Student: The target is chemotaxis protein CheX from a Deltaproteobacteria bacterium: MRTAVEAKMSTAAELCQNVQDLFGEAVSRALADIFSEMIPLPLGAAGDVEKRPEQFEDGFSALVGFVGDRRGLFGIHCNRELGQQCYQAMLGMDDDGTDEDIRDLVGEVANMLAGGVKAFLLDTGMSIEIAVPQVFSGGRYQVYLPAGGRWNGWVFQVNDAEILVELKLLD

The starting nanobody is: DVQLVESGGGLVQPGGSLRLSCAASESSFDLSNIAWYRQGPGEQRELVAVILGGHFRYYADSVKGRFTISRDNAKNMVYLLMSNLRPEDTAVYYCNRLRGEPWGQGTQVTVSS

A model of the two together, with the target as the first chain:
């Protein structure tokens, strides 16, 4: 096994200058797979985000913790309209869904994202275990992350809106 | 080529129950995003239920409360438990990835007194 597949992943890992770049690549690949296989909406290229939003409005958020060779959390956030569009596109239906439906979808996208990142990292020799997602939503809310560590954020364009994916790497 | 194979259909009286099974021809095939569809006589194929990962479930209004989609990860199987069956549920049932191709042969469910 460690020949072809491991060599390809090692080459990708060699191009990443630090662990944050490695996670960024993993996130981008995992999210692209989700949108190519489950949510048929065009996913734009990742844009780096330097400053974490202080609050979210009329939206849905999910956090997934992980432990193992590294410890941290992933966050994924979208506004209500985009959540509804993803729900509609995935099912092929003209139905906005309930808030519970959208929370369930966002939670599952977060779980799939974390699972894809886990699989990518395993191929580079890094092992993590992911927790069950926590999902938040509301008209106006904050999502608190643990203090310390290093934060990274990426935005991905979907239609006229953005999905924010964030990483808090604690060690 | 990985194929999804439907089974568990049959003839049942109104009010009865059936459990349909969806299996992949290869045990390593990921069944995390599976949908059940059905096609009645002279009708278009319609989405019946979706299981996406661990938490997301969708059911068409016509079957909500009567059908349950589930997955057994150890057996790598997806099921559709159909309860309180009605003649309107008569159809060929197919499992597939959402918007996936190709379609299997399906499994016939006939609800008739």
């Amino acid at each position: 096994m460690r020949t072809a597949v491991e060599a390809k992943m090692s080459t990708a890992a060699e191009l990443c200058q630090n662990v944050q770049d490695l996670f960024g690549e993993a996130v981008s690949r995992a999210l692209a797979d989700i949108f190519s296989e489950m949510i048929p909406l065009p996913l734009g290229a990742a844009g780096d985000v330097e400053k974490r939003p202080e609050q979210f409005e009329d939206g849905f958020s999910a956090l997934v913790g992980f432990v193992g060779d590294r410890r941290g959390l992933f966050g994924i956030h979208c506004n209500r309209e985009l959540g509804q569009q993803c729900y509609q596109a995935m099912l092929g239906m003209d139905d906005d869904g309930t808030d519970e439906d959208i929370r369930d979808l966002v939670g599952e996208v977060a779980n799939m994202l974390a699972g894809g990142v886990k699989a990518f990292l395993l191929d580079t020799g890094m092992s993590i275990e992911i927790a069950v997602p926590q999902v938040f939503s509301g008209g106006r809310y904050q999502v608190y992350l643990p203090a310390g560590g290093r934060w990274n954020g990426w935005v991905f364009q979907v239609n006229d809106a953005e999905i924010l994916v964030e990483l808090k790497l604690l060690d | 080529d990985v194929q999804l194979v439907e089974s568990g259909g049959g003839l049942v009286q109104p009010g009865g129950s059936l459990r349909l099974s969806c299996a992949a021809s290869e045990s390593s095939f990921d069944l995390s995003n599976i949908a059940w569809y059905r096609q009645g006589p002279g009708e278009q194929r319609e989405l019946v239920a979706v299981i996406l990962g661990g938490h997301f479930r969708y059911y068409a209004d016509s079957v909500k409360g009567r059908f349950t989609i589930s997955r057994d990860n150890a057996k790598n199987m997806v099921y559709l438990l159909m309860s309180n069956l009605r003649p309107e549920d008569t159809a060929v049932y197919y499992c597939n990835r959402l918007r996936g191709e190709p379609w299997g042969q399906g499994t016939q469910v006939t609800v008739s007194s």

Tutor: Every structure and every effect on binding here is a computational prediction, not a measurement.

Student: Numbering straight along each chain, the first candidate is F56Y in CDR2. Phe56 lies against the target's Tyr87, Met90, Asp104, Leu105 and Glu108. What does adding a hydroxyl do?

Tutor: The candidate is predicted to bind far more weakly, with no reliable pose. The hydroxyl may be costly to bury near the target's Met90 and Leu105. The starting design remains our template, the best so far.

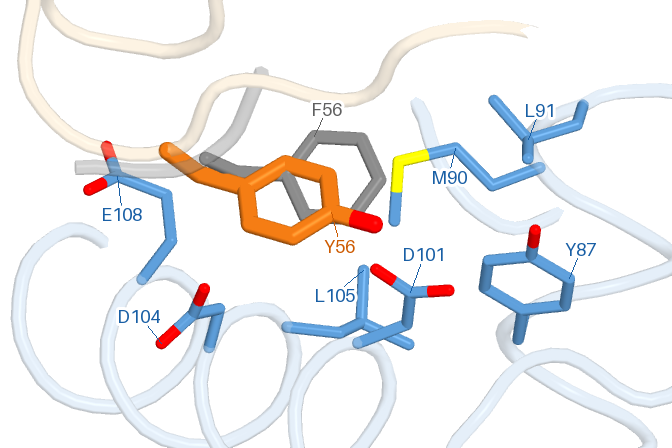
F56Y, with the old side chain gray, the new one orange, and target residues including Tyr87, Met90 and Leu105 blue. These views use one predicted model apiece and draw its polar contacts as dashes; the description keeps to bonds found in a majority of the models.

Student: Tyr58 in CDR2 rests on the target's Leu91 and Met93. What about Y58R?

Tutor: Predicted binding is essentially unchanged, so the template stays. Arg58 keeps the Leu91 contact and forms salt bridges with the target's Asp101 and Asp104. Losses may offset these, including the Met93 contact and the hydrogen bond from the binder's Gly54 backbone to target Glu108.

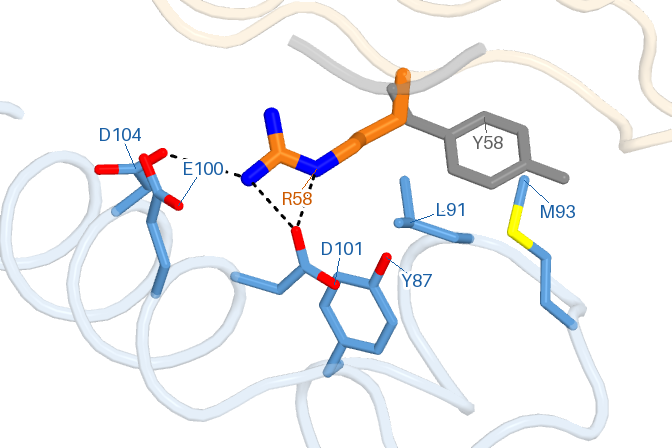
Y58R with target Leu91, Met93, Asp101 and Asp104.

Student: In CDR3, Leu98 touches the target's Met90. How does L98Y fare?

Tutor: Much weaker binding is predicted, and the mutation is dropped. The binder cannot be placed confidently, so I can only suggest that tyrosine is too bulky here.

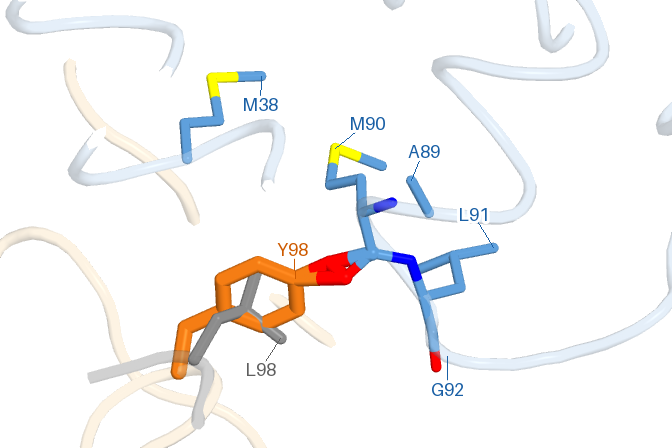
L98Y with target Met38, Met90 and Leu91.

Student: Its neighbour Arg99 hydrogen-bonds to the target backbone at Met38 and Met90 and touches Pro40. What happens with R99H?

Tutor: This candidate is predicted to bind more tightly and becomes the template. His99 sits against the target's Pro40 and Met90 and hydrogen-bonds to the backbone of Ala89 and Met90. A compact ring may supply polar contacts while giving up less flexibility than arginine.

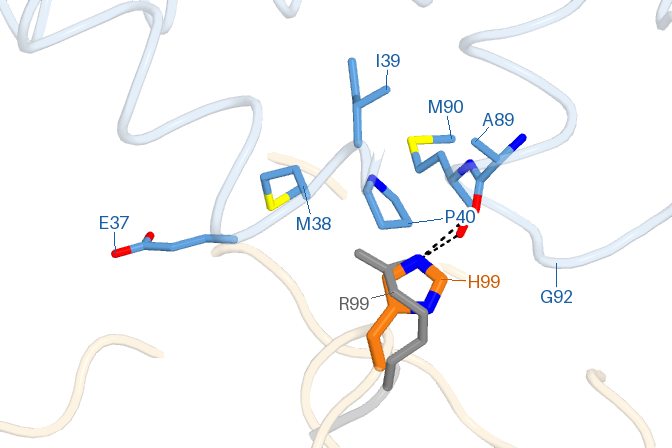
R99H with target Met38, Pro40, Ala89 and Met90.

Student: And L98F, replacing the leucine that meets the target's Met90?

Tutor: It is expected to bind more weakly, so Leu98 stays. Phe98 reaches the target's Met38, Met90 and Leu91, but the binder's His99 loses its packing against Pro40 and Met90, and framework Leu47 loses Leu91. The ring seems to gain contacts at its neighbours' expense.

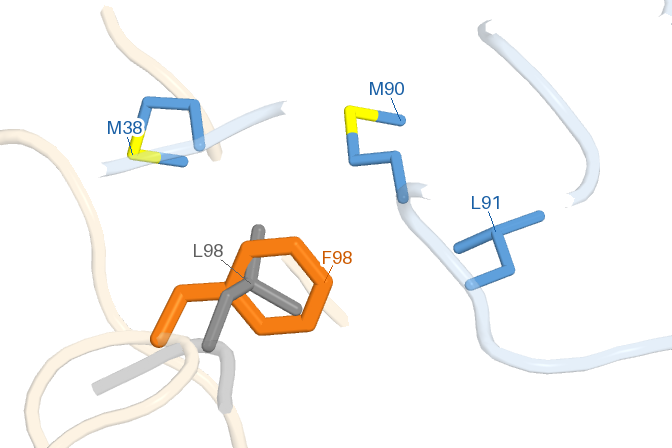
L98F with target Met38, Met90 and Leu91.

Student: F56N puts a small amide where the ring meets the target's Tyr87, Met90 and Leu105. What follows?

Tutor: Predicted binding is far weaker, with no trustworthy pose, and the template keeps Phe56. Asparagine probably cannot replace the ring's broad nonpolar surface.

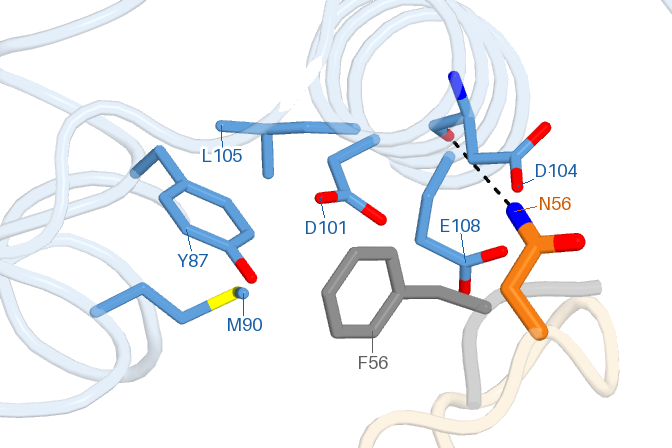
F56N with target Tyr87, Met90, Asp104 and Leu105.

Student: What about Y58K, at the tyrosine lying on the target's Leu91 and Met93?

Tutor: That candidate is predicted to bind more weakly and is set aside. Lys58 keeps those contacts, hydrogen-bonds to the target's Tyr87 and forms a salt bridge with Asp101. Packing shifts elsewhere: the binder's Val50 and Phe56 gain target Leu91 while Leu47 loses it, Phe56 loses Tyr87, and Leu52 loses Glu108. That rearrangement, or the cost of stripping water from lysine, may outweigh the new bonds.

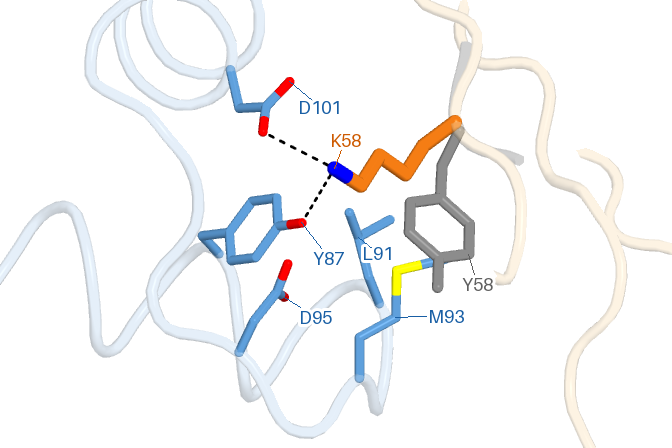
Y58K with target Tyr87, Leu91, Met93 and Asp101.

Student: His55 in CDR2 hydrogen-bonds through its backbone to the target's Glu108. What does H55L do?

Tutor: Tighter binding is predicted, so H55L joins R99H in the template. Leu55 preserves the backbone bond and settles against the target's Gly107, Glu108 and Pro133. This added packing probably explains the gain, even though the binder's Leu52 and Phe56 lose contact with Glu108.

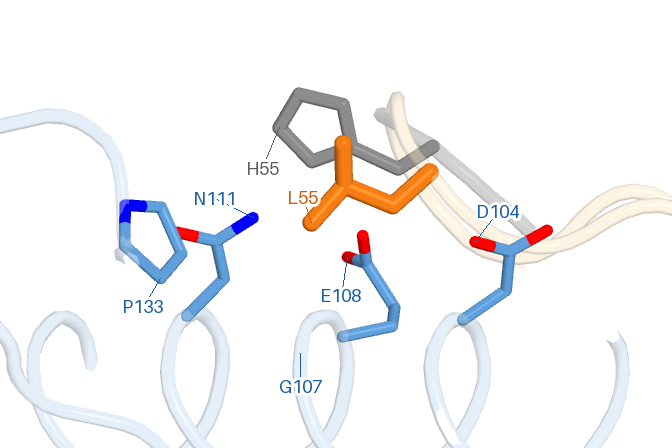
H55L with target Gly107, Glu108 and Pro133.

Student: In this template, His99 touches the target's Pro40 and Met90 and bonds to the backbone of Met38 and Met90. How about H99L?

Tutor: Modelled binding is about the same, and His99 stays. Leu99 lies against the target's Glu37, Met38 and Pro40, and the binder's Leu98 picks up Met38. Packing may compensate for the lost hydrogen bonds.

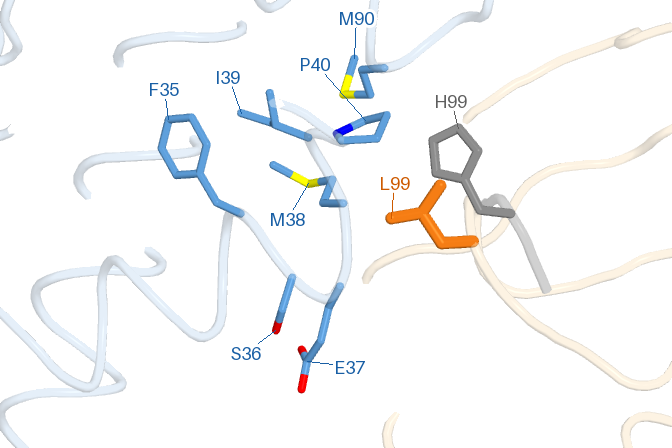
H99L with target Glu37, Met38, Pro40 and Met90.

Student: Leu55 covers the target's Gly107, Glu108 and Pro133. Does moving its branch point with L55I matter?

Tutor: It makes little difference to predicted binding, so the template keeps leucine. Ile55 retains those contacts and the backbone bond, and also touches the target's Asp104. This patch appears to accept either aliphatic shape.

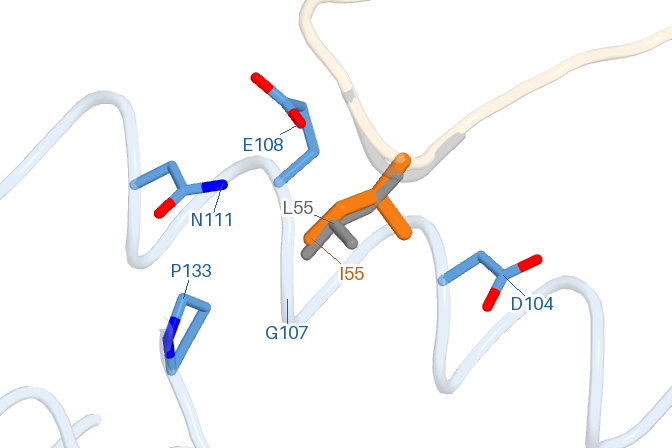
L55I with target Asp104, Gly107, Glu108 and Pro133.

Student: Leu52 in CDR2 sits among the target's Met38, Met90 and Met112. What comes of L52F?

Tutor: The candidate is predicted to bind much more weakly and is not kept. No dependable pose emerges. The rigid ring might fit poorly among the methionines, but there are no contacts to confirm that.

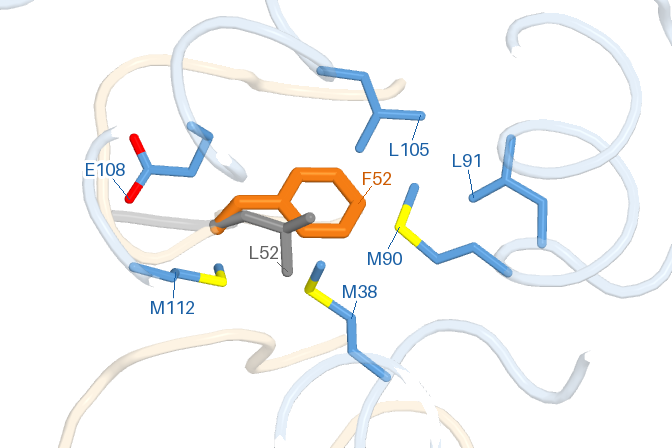
L52F laid onto the earlier design's pose, with target Met38, Met90 and Met112.

Student: Phe56 now contacts the target's Tyr87, Met90, Asp104 and Leu105. What about the larger ring of F56W?

Tutor: Expected binding falls sharply, with no convincing placement, so Phe56 remains. Taken with tyrosine and asparagine, this suggests a site sensitive to both size and polarity.

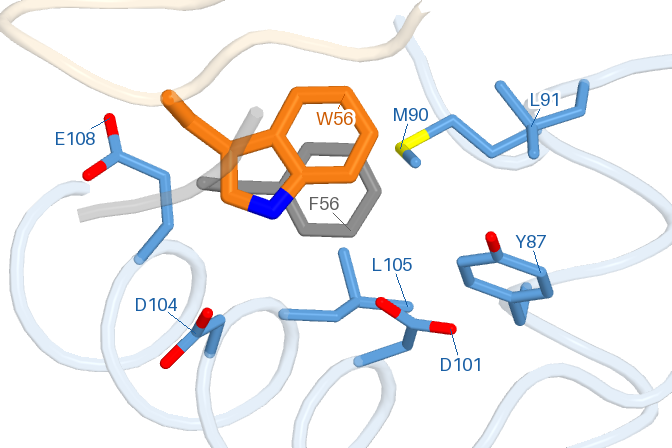
F56W with target Tyr87, Met90, Asp104 and Leu105.

Student: Gly53 in CDR2 only grazes the target's Glu108. How does G53N do?

Tutor: It is predicted to bind far more weakly, and glycine stays. With the pose uncertain, contacts offer no explanation. The loop may need a backbone shape that glycine adopts easily, or may lack room for a side chain.

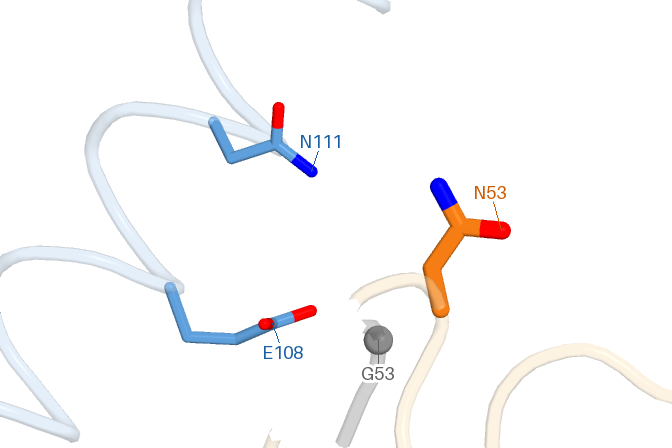
G53N with target Glu108 and Asn111.

Student: L52W replaces the leucine touching the target's Met38, Met90 and Met112. What is the result?

Tutor: This one is predicted to bind more tightly, and the template takes it. Trp52 contacts the target's Glu37, Met38 and Met90, and the binder's Phe56 regains Glu108. Meanwhile, the binder's Leu47 loses a contact with Leu91, and His99 loses Pro40 and its bond to Met38. The broad indole may lie well against flexible methionines. Since phenylalanine fares so differently, neither size nor aromaticity alone accounts for it.

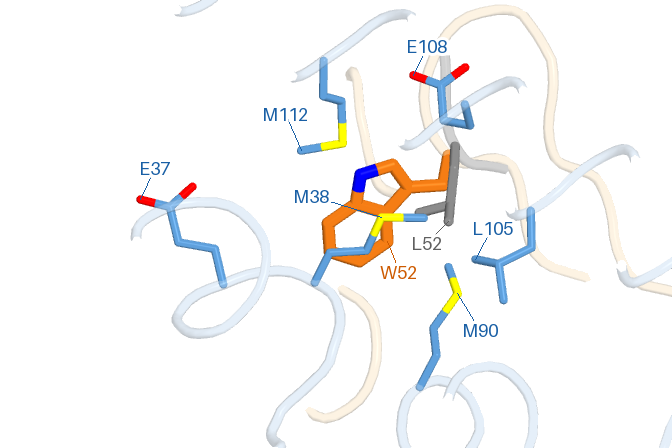
L52W with target Glu37, Met38, Met90 and Met112.

Student: With Trp52 in place, Leu98 still rests on the target's Met90. What does L98F do now?

Tutor: Binding is predicted to be far weaker than the template's, so leucine is retained. Phe98 touches the target's Met90 and Leu91, and the binder's Trp52 gains Glu108. These contacts do not explain the drop, though every aromatic substitution tried here points to a poor fit for rings.

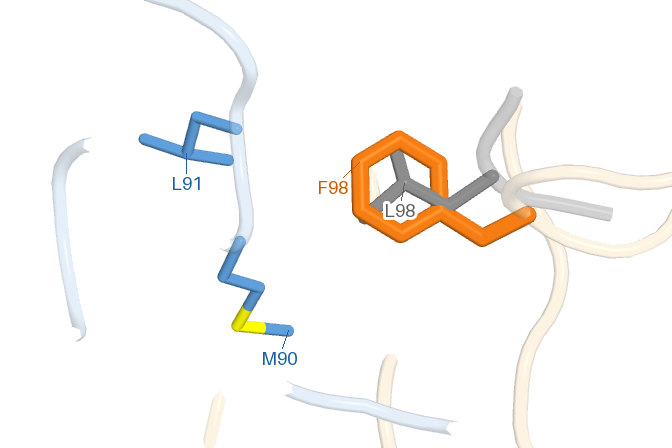
L98F with target Met90 and Leu91.

Student: And F56Y on this template, where Phe56 meets the target's Tyr87, Met90, Leu91, Asp104, Leu105 and Glu108?

Tutor: Again the prediction is much weaker binding without a reliable pose, and the template stands. The hydroxyl seems unwelcome even with the neighbouring mutations.

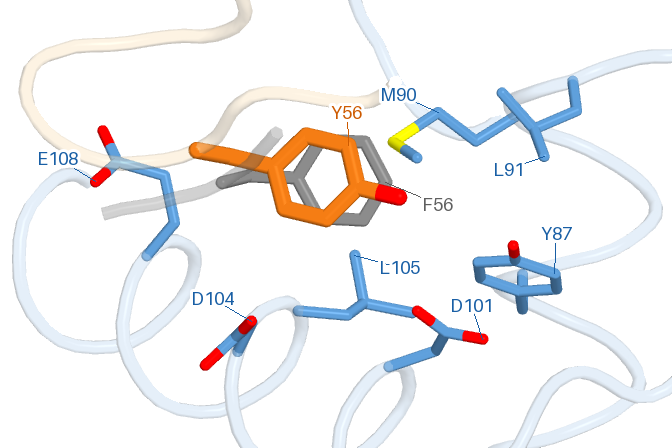
F56Y with target Tyr87, Met90, Leu91 and Leu105.

Student: Which design is best overall?

Tutor: L52W+H55L+R99H, which has a confidently modelled interface and is predicted to bind far more tightly than the start. Its sequence is: DVQLVESGGGLVQPGGSLRLSCAASESSFDLSNIAWYRQGPGEQRELVAVIWGGLFRYYADSVKGRFTISRDNAKNMVYLLMSNLRPEDTAVYYCNRLHGEPWGQGTQVTVSS

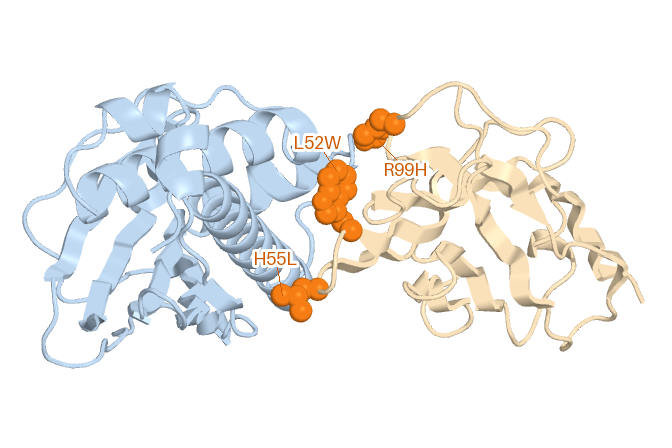
The final complex, with the target pale blue, the binder pale orange and the side chains that differ from the start as orange spheres.

Student: What does this target want from a binder?

Tutor: The predictions favor closely fitted, largely nonpolar packing led by CDR2. Keep phenylalanine at binder position 56, against the target's Tyr87, Met90, Leu91 and Leu105. Use tryptophan at 52 against its Met38 and Met90, and leucine or isoleucine at 55 beside its Gly107 and Pro133. Preserve the binder's Gly53 and the backbone hydrogen bonds from positions 54 and 55 to target Glu108.

At binder position 58, tyrosine covers the target's Leu91 and Met93, and arginine does about as well. In CDR3, the predictions favor leucine at 98 against target Met90, and at 99 either histidine, which bonds to that residue's backbone, or leucine.

They disfavor tyrosine, tryptophan or asparagine at 56, phenylalanine or tyrosine at 98, phenylalanine at 52, asparagine at 53 and lysine at 58. An added salt bridge or contact does not by itself bring tighter predicted binding, so weigh it against what the rest of the interface loses.